# Shaping a nanobody against a heavy-metal-associated domain

A surface rich in charged side chains is hard to bind, because each charge that a partner buries gives up water and needs something in return. The site considered here, on a heavy-metal-associated domain-containing protein from Actinomycetota, mixes arginines and acidic residues with a few nonpolar ones. All structures and binding outcomes below come from computation, and none from measurement.

Target sequence: MDEFVLGVTGMDCGACERRIEVSLGKVAGVRRVFADHDANQVRVVLDQGGSEAAVRATITAAGFQVKL

Starting nanobody (VHH): QVQLVQSGGGLVQAGGSLRLSCAASVRLTSSYYLGWYRQAPGKQRELVADIGRYGRTYYADSGKGRFTISRDNAKNTVYLQMNRLKPEDTAVYYCHADDFGPGGESAWGQGTQVTVSS

Modelled complex:
């Protein structure tokens, strides 16, 4: 099980947090997601089938900016 | 500190159902993930189910399709509905609250025995 925090900008409110969390919840191997627009962070827990690259791609596709 | 008080559980015949409840001593923030774990004698504690603030659920394979986690934020309570129970579901079940946001704290319930007879 792998846990990491991504810097994510473009989240203005709770609706953006919900949208990111719903989108990431559809990604294979994502167990937990917490998006925090005040901190510009998305915290993710992956199971053994999860990919951080897929998480990053999903956030970008949803219209948000992922930092390094 | 968050304290979790569990109820439900007990002895049930195979094929039966139980509903576990877990109430928090204080209001949980929206950053908490709530979950159920179980531990059979001689085995490691394993995840059964997680539920997030927007109701997203995650189920371990062992109970998928038979177990349902839910939360009632107004009651500060998480539930595990267990249907079609099997003897291999026999374990001590623990609820868990994990502040996945900035707070960083976690808490375990006291555990409740579930015994499924054949």
């Amino acid at each position: 099980m792998d846990e990491f925090v991504l810097g994510v900008t473009g989240m203005d409110c709770g609706a953006c947090e919900r949208r990111i969390e719903v989108s990431l919840g559809k990604v294979a191997g994502v167990r937990r997601v917490f998006a925090d627009h005040d901190a510009n962070q998305v915290r993710v827990v992956l199971d053994q089938g999860g990919s951080e690259a897929a998480v990053r791609a999903t956030i970008t596709a949803a219209g948000f900016q992922v930092k390094l | 500190q968050v304290q979790l008080v569990q109820s439900g559980g007990g002895l049930v015949q195979a094929g039966g159902s139980l509903r576990l409840s877990c109430a928090a001593s204080v209001r949980l923030t929206s950053s908490y993930y709530l979950g159920w774990y179980r531990q059979a004698p001689g085995k490691q504690r394993e995840l059964v189910a997680d539920i997030g603030r927007y109701g997203r659920t995650y189920y371990a394979d062992s109970g998928k399709g038979r177990f349902t986690i839910s939360r009632d934020n107004a009651k500060n309570t998480v539930y595990l509905q267990m249907n079609r129970l099997k003897p291999e579901d026999t374990a001590v079940y623990y609820c868990h609250a994990d502040d996945f946001g900035p707070g960083g704290e976690s808490a375990w319930g006291q555990g409740t025995q579930v015994t499924v007879s054949s």

Numbering runs sequentially along each chain, without an antibody scheme. Residues belong to the nanobody unless marked as the target's. Each step modifies the running best, initially the starting design, and is compared with it.

## Step 1: Y33D+S106G

Tyr33 in CDR1 becomes acidic, and Ser106 in CDR3 loses its side chain. The starting design has no reliable placement on the target, so its residues have no assignable contacts. Predicted binding is weaker. The variant cannot be placed either, which leaves the cause unknown.

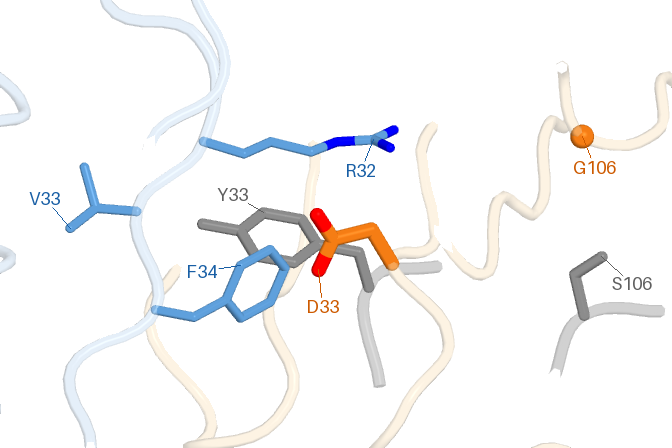
Y33D+S106G near target Arg32, Val33 and Phe34, with old side chains gray, new ones orange and target residues blue. These views use one predicted model apiece and draw its polar contacts as dashes; only those that persist from model to model count as bonds in the text.

## Step 2: D50N+Y54W+D98G

Asp50 in CDR2 and Asp98 in CDR3 lose their charges, while Tyr54 in CDR2 gains a larger ring system. The combination is computed to be unfavorable. Removing acids may suit an arginine-rich surface poorly, but there is no dependable pose to support that idea.

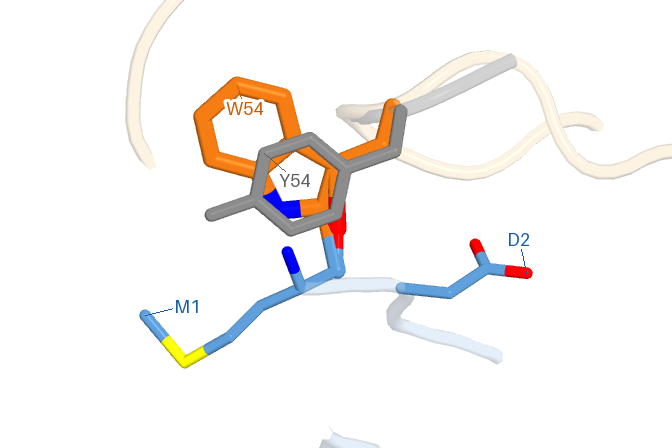
Y54W near target Met1 and Asp2, with the old binder laid onto the new pose.

## Step 3: R53T+Y54E

CDR2 turns more negative as Arg53 becomes threonine and Tyr54 becomes glutamate. The result is weaker predicted binding. The pose remains uncertain and offers no explanation.

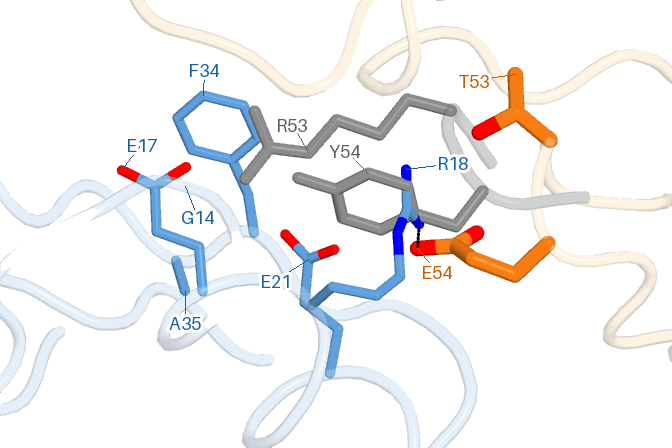
R53T+Y54E near target Glu17, Arg18, Glu21 and Phe34.

## Step 4: Y33G+Y54F+P102R

Tyr33 loses its side chain, Tyr54 loses its hydroxyl, and Pro102 in CDR3 becomes arginine. Together these are computed to be unfavorable. Without a credible complex, their effects cannot be traced.

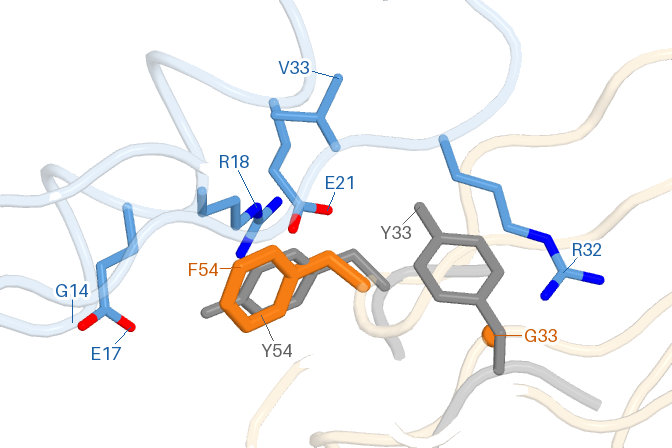
Y33G+Y54F near target Arg18, Glu21, Arg32 and Val33.

## Step 5: Y33N+Y58R

An amide replaces the ring of Tyr33, and a positive side chain replaces Tyr58 in CDR2. Predicted binding is weaker than for the starting design. The loss of aromatic surface might matter, although the geometry is unresolved.

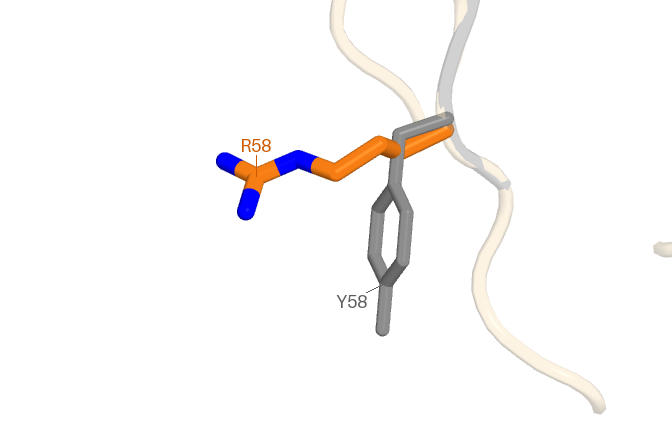
Y58R, with the old binder laid onto the new pose and no target residue close enough to draw.

## Step 6: Y58S+D99N+F100M

Tyr58 shrinks to serine, while in CDR3 Asp99 becomes neutral and Phe100 becomes a flexible methionine. This set is computed to be unfavorable, again with no trustworthy contacts to say why. The starting design remains the running best.

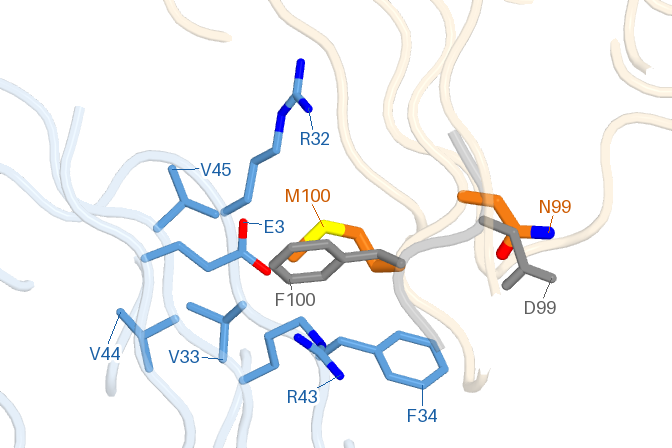
D99N+F100M near target Arg32, Phe34 and Arg43.

## Step 7: Y54F+F100M

Tyr54 sheds its hydroxyl and Phe100 becomes methionine, neither having assignable contacts beforehand. Predicted binding is much stronger, and this variant becomes the running best.

A well-defined pose emerges. Phe54 lies against Arg18 and Glu21 on a target helix. Met100 nestles among Arg32, Phe34 and Arg43 on the target's strands, with a backbone hydrogen bond to target Arg43. Arginine and glutamate have hydrocarbon stems, which plausibly give these nonpolar side chains somewhere to rest. Both substitutions appear earlier in unfavorable combinations, so context matters and neither earns sole credit.

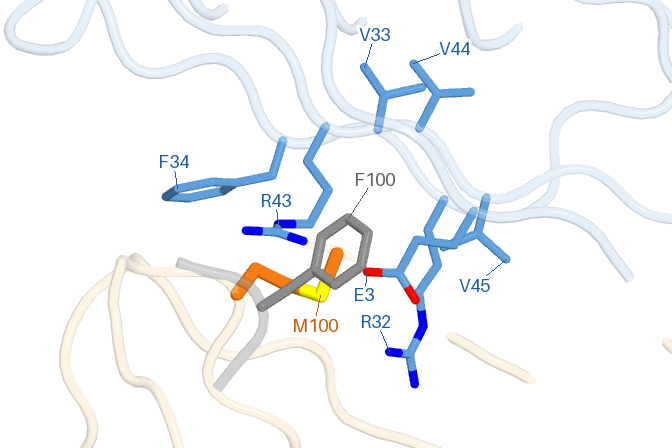
F100M among target Arg32, Phe34 and Arg43.

## Step 8: S31T+Y33K+Y58P

Ser31 in CDR1 touches target Phe34. Tyr33 rests on target Arg32 and hydrogen-bonds to the backbone of target Val33. Tyr58 lies against target Arg31 and Asp47, hydrogen-bonding to the latter. Replacing all three is computed to be strongly unfavorable, and the defined pose disappears. Losing the tyrosine contacts is a likely cause, perhaps compounded by a lysine near the target's arginines.

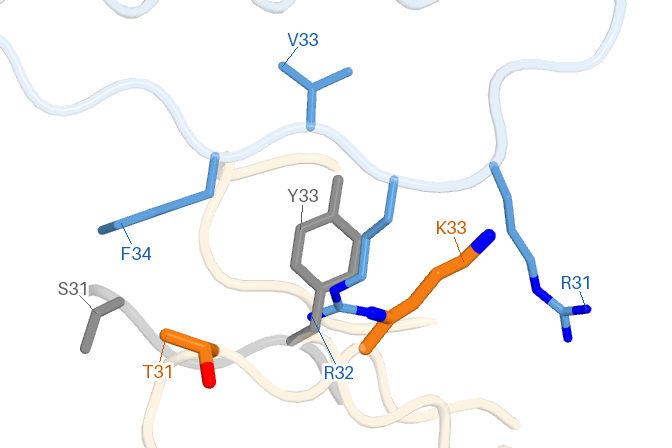
S31T+Y33K beside target Arg31, Arg32, Val33 and Phe34.

## Step 9: Y33R+D50L+H96Y

All three positions meet target Arg32: Tyr33 leans on it, His96 in CDR3 grazes it, and Asp50 forms salt bridges with it and target Arg31. Predicted binding is far weaker, with no reliable placement. Removing an acid while adding an arginine probably spoils the charge match.

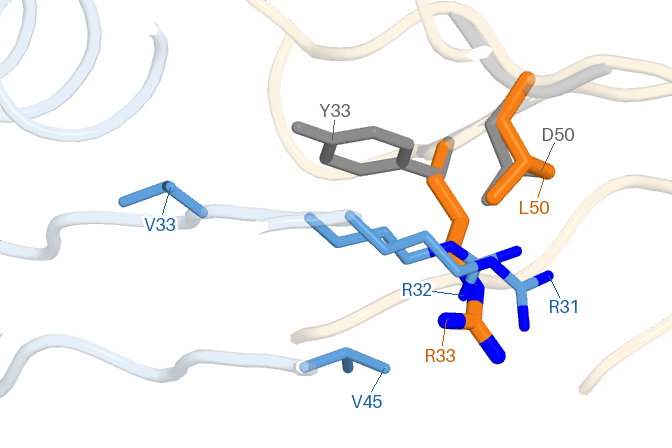
Y33R+D50L near target Arg31 and Arg32, with the variant laid onto the earlier pose.

## Step 10: F54Y+Y58N

Phe54, against target Arg18 and Glu21, regains its hydroxyl. Tyr58, against target Arg31 and Asp47, becomes asparagine. The pair is computed to be highly unfavorable, and the pose becomes uncertain. Asparagine may be too short to replace the Tyr58 contacts, though its effect is not separated from that of F54Y.

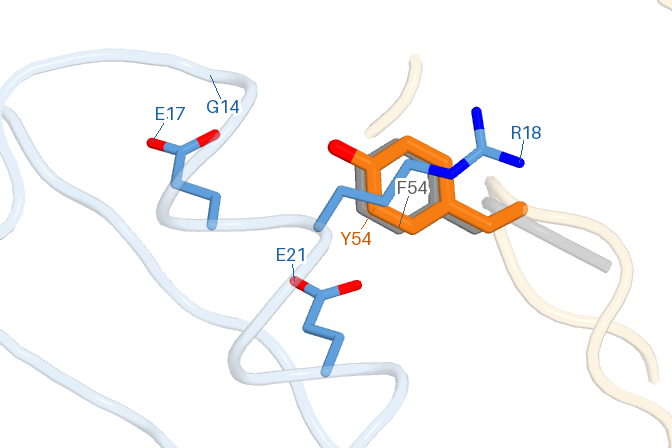
F54Y near target Gly14, Glu17, Arg18 and Glu21.

## Step 11: F54D+M100F

Phe54 on the target helix becomes aspartate, and Met100, among target Arg32, Phe34 and Arg43, reverts to phenylalanine. Much weaker predicted binding follows, without a dependable pose. Aspartate offers little packing surface and may repel target Glu21, while a rigid ring may fit less readily than methionine.

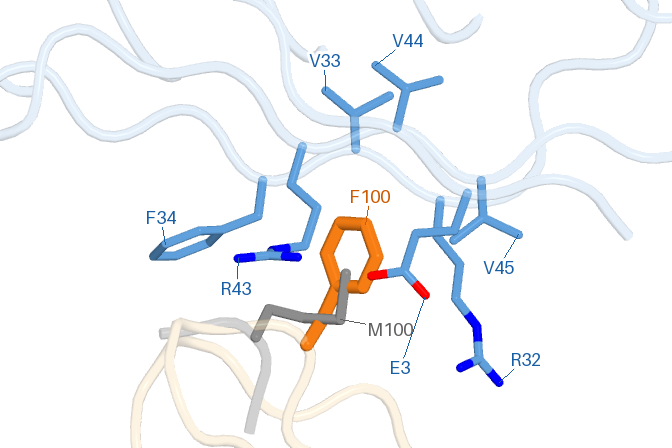
M100F near target Arg32, Phe34 and Arg43.

## Step 12: D50S+R53K

Asp50 pairs with target Arg31 and Arg32. Arg53 forms salt bridges with target Glu17 and Glu21, lies against target Phe34 and hydrogen-bonds to the backbone of target Ala35. The substitutions are computed to be strongly unfavorable, and the complex is no longer well defined. Serine cannot supply the acid's charge, and lysine lacks arginine's flat guanidinium group, so either could contribute.

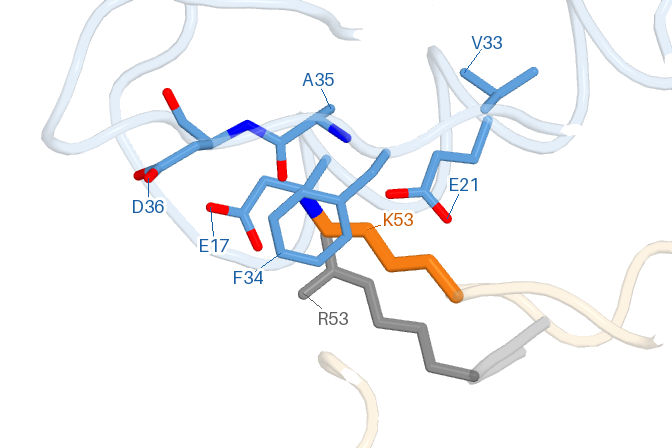
R53K near target Glu17, Glu21, Phe34 and Ala35, with the variant laid onto the earlier pose.

## Step 13: G101F+P102H

In CDR3, Gly101 only brushes target Phe34, and Pro102 does the same with target Asp36. With aromatic rings at both positions, predicted binding is weaker. Phe101 merely grazes target Phe34 and Asp36, His102 finds no lasting contact, and Tyr58 stops packing against target Asp47. The rings seem to add too little to offset that loss.

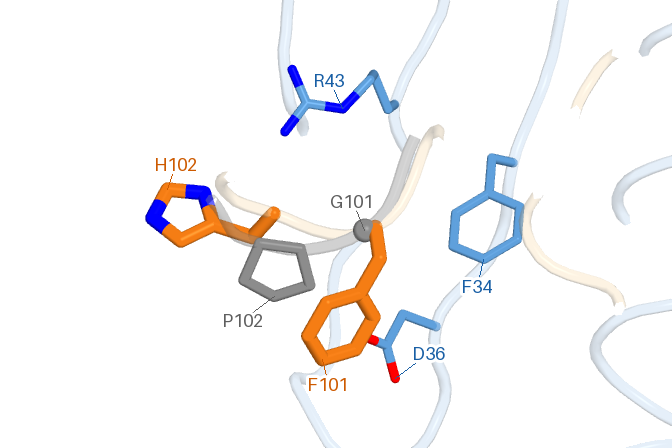
G101F+P102H near target Phe34, Asp36 and Arg43.

## Step 14: D50G+Y58S

Small residues replace Asp50, the partner of target Arg31 and Arg32, and Tyr58, which spans target Arg31 and Asp47. Predicted binding is far weaker, and no clear pose survives. Stripping both charge pairing and packing from around target Arg31 is a plausible cause.

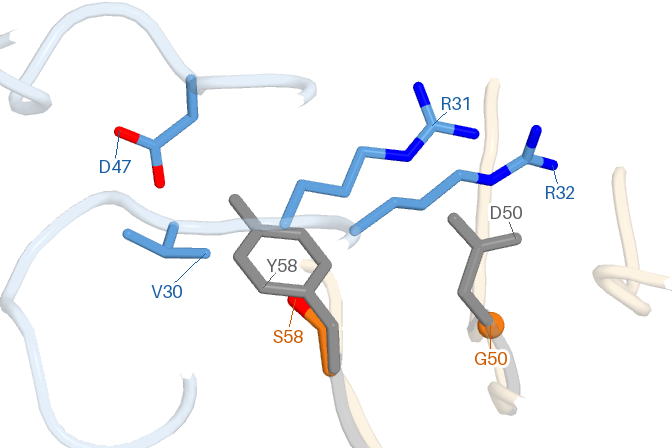
D50G+Y58S near target Arg31, Arg32 and Asp47, with the variant laid onto the earlier pose.

## Step 15: T29P+R56H+G101R

Thr29 in CDR1 has no persistent target contact. Arg56 in CDR2 rests on target Gly25 and hydrogen-bonds to the backbone of target Gly25, Val30 and Arg31. Gly101 skims target Phe34. The combination is computed to be strongly favorable and is carried forward in the new running best.

His56 keeps the packing and the hydrogen bonds to target Val30 and Arg31, giving up the bond to target Gly25. Arg101 now lies against target Phe34, and Tyr58 gains contact with target Met1. This added packing may explain the gain. Pro29 still makes no regular contact but could stiffen CDR1. No substitution is tested alone, so the credit belongs to the set.

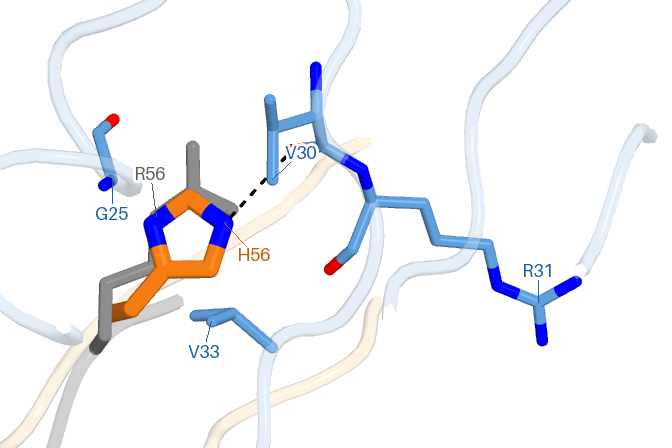
R56H beside target Gly25, Val30, Arg31 and Val33.

## Step 16: D50E+R53K+F54Y

Conservative substitutions alter Asp50 at target Arg31 and Arg32, Arg53 at target Glu17, Glu21, Phe34 and Ala35, and Phe54 at target Arg18 and Glu21. Predicted binding is weaker.

Glu50 retains the salt bridges and Tyr54 the helix packing, but Lys53 holds no steady contact. Framework Leu47 also loses its packing with target Arg31, as does Tyr58 with target Met1. The missing Arg53 network is the most visible suspect, although the longer acid may also shift the fit.

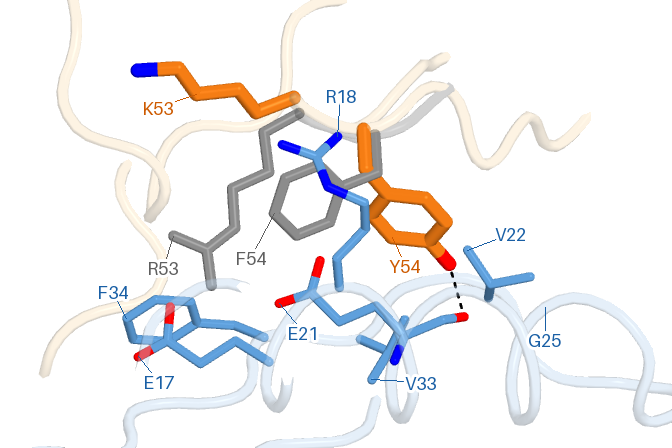
R53K+F54Y near target Glu17, Arg18, Glu21 and Phe34.

## Step 17: D50W+F54W+M100I

Tryptophans replace Asp50, beside target Arg31 and Arg32, and Phe54, on the target helix. Met100, on the target's strands, becomes a branched isoleucine. This is computed to be highly unfavorable, and the nanobody cannot be placed with confidence. Lost salt bridges and crowding are both reasonable explanations.

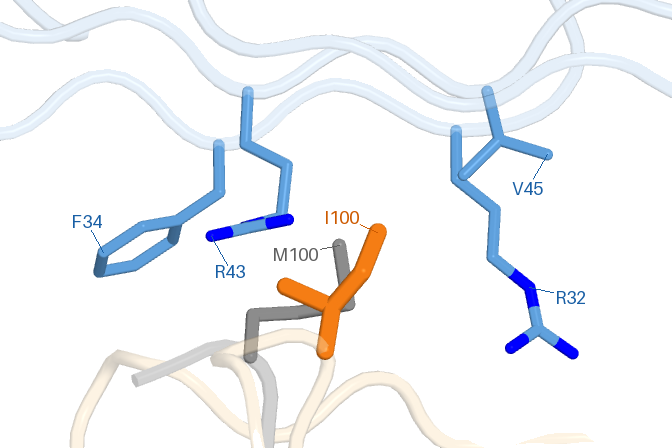
M100I near target Arg32, Phe34, Arg43 and Val45.

## Step 18: S31G+R53K+Y58E

Ser31 touches target Phe34, Arg53 links target Glu17 and Glu21 with target Phe34 and Ala35, and Tyr58 contacts target Met1, Arg31 and Asp47. After substitution, predicted binding is much weaker.

Gly31 scarcely reaches target Phe34. Lys53 keeps the salt bridges and backbone hydrogen bond this time, but leans on target Glu21 instead of Phe34. Glu58 still touches target Arg31 while bringing a negative charge close to target Asp47. Elsewhere, framework Tyr37 loses its hydrogen bond to target Arg31, Leu47 its packing there, and Asp50 its packing against target Arg32. Repulsion and a looser fit probably act together.

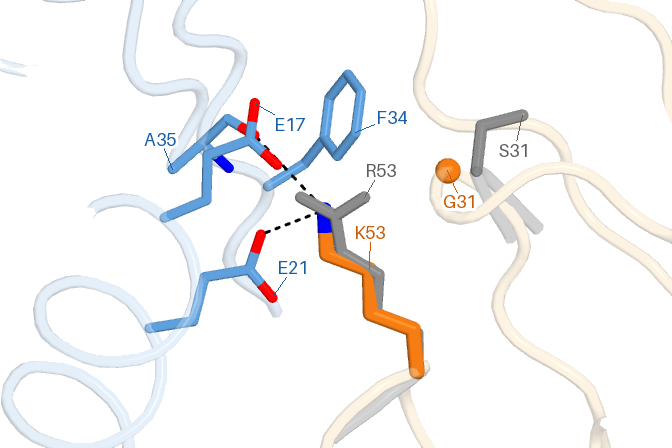
S31G+R53K near target Glu17, Glu21, Phe34 and Ala35.

## The resulting design: T29P+Y54F+R56H+F100M+G101R

The overall best is the design from step 15, which also carries the substitutions of step 7. Its predicted binding is much stronger than that of the start, and its interface is modelled with confidence.

Final sequence: QVQLVQSGGGLVQAGGSLRLSCAASVRLPSSYYLGWYRQAPGKQRELVADIGRFGHTYYADSGKGRFTISRDNAKNTVYLQMNRLKPEDTAVYYCHADDMRPGGESAWGQGTQVTVSS

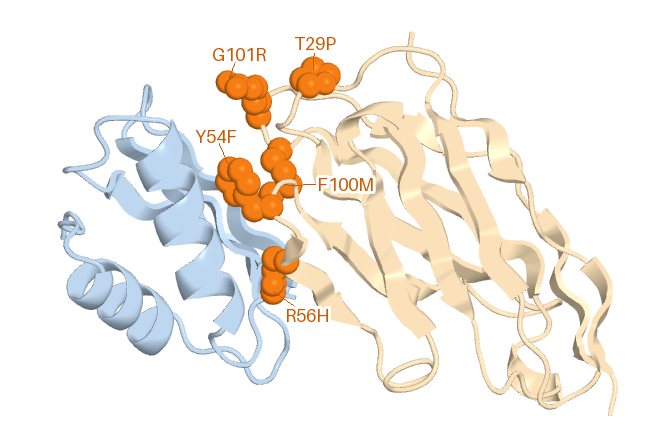
The final complex, with the target pale blue, the binder pale orange and the side chains that differ from the start as orange spheres.

## What this target wants from a binder

The predictions favor opposite charges placed beside each charged patch. Asp50 meets target Arg31 and Arg32, and Asp98 adds a salt bridge to the latter. Arg53 meets target Glu17 and Glu21 while also touching target Phe34, a role that lysine reproduces only partly and inconsistently.

They also favor packing around those charges, with Phe54 on the target helix and a flexible Met100 on its strands. Ser31 and Arg101 help cover target Phe34. Tyr33, His56 and Tyr58 combine packing with hydrogen bonds, and framework Tyr37 and Leu47 support target Arg31.

The predictions disfavor variants that remove the acid at position 50, replace Tyr33, Arg53 or Tyr58, or put an acid at position 54 or 58, near target Glu21 or Asp47. Because every step changes several residues, these preferences are inferred from combinations.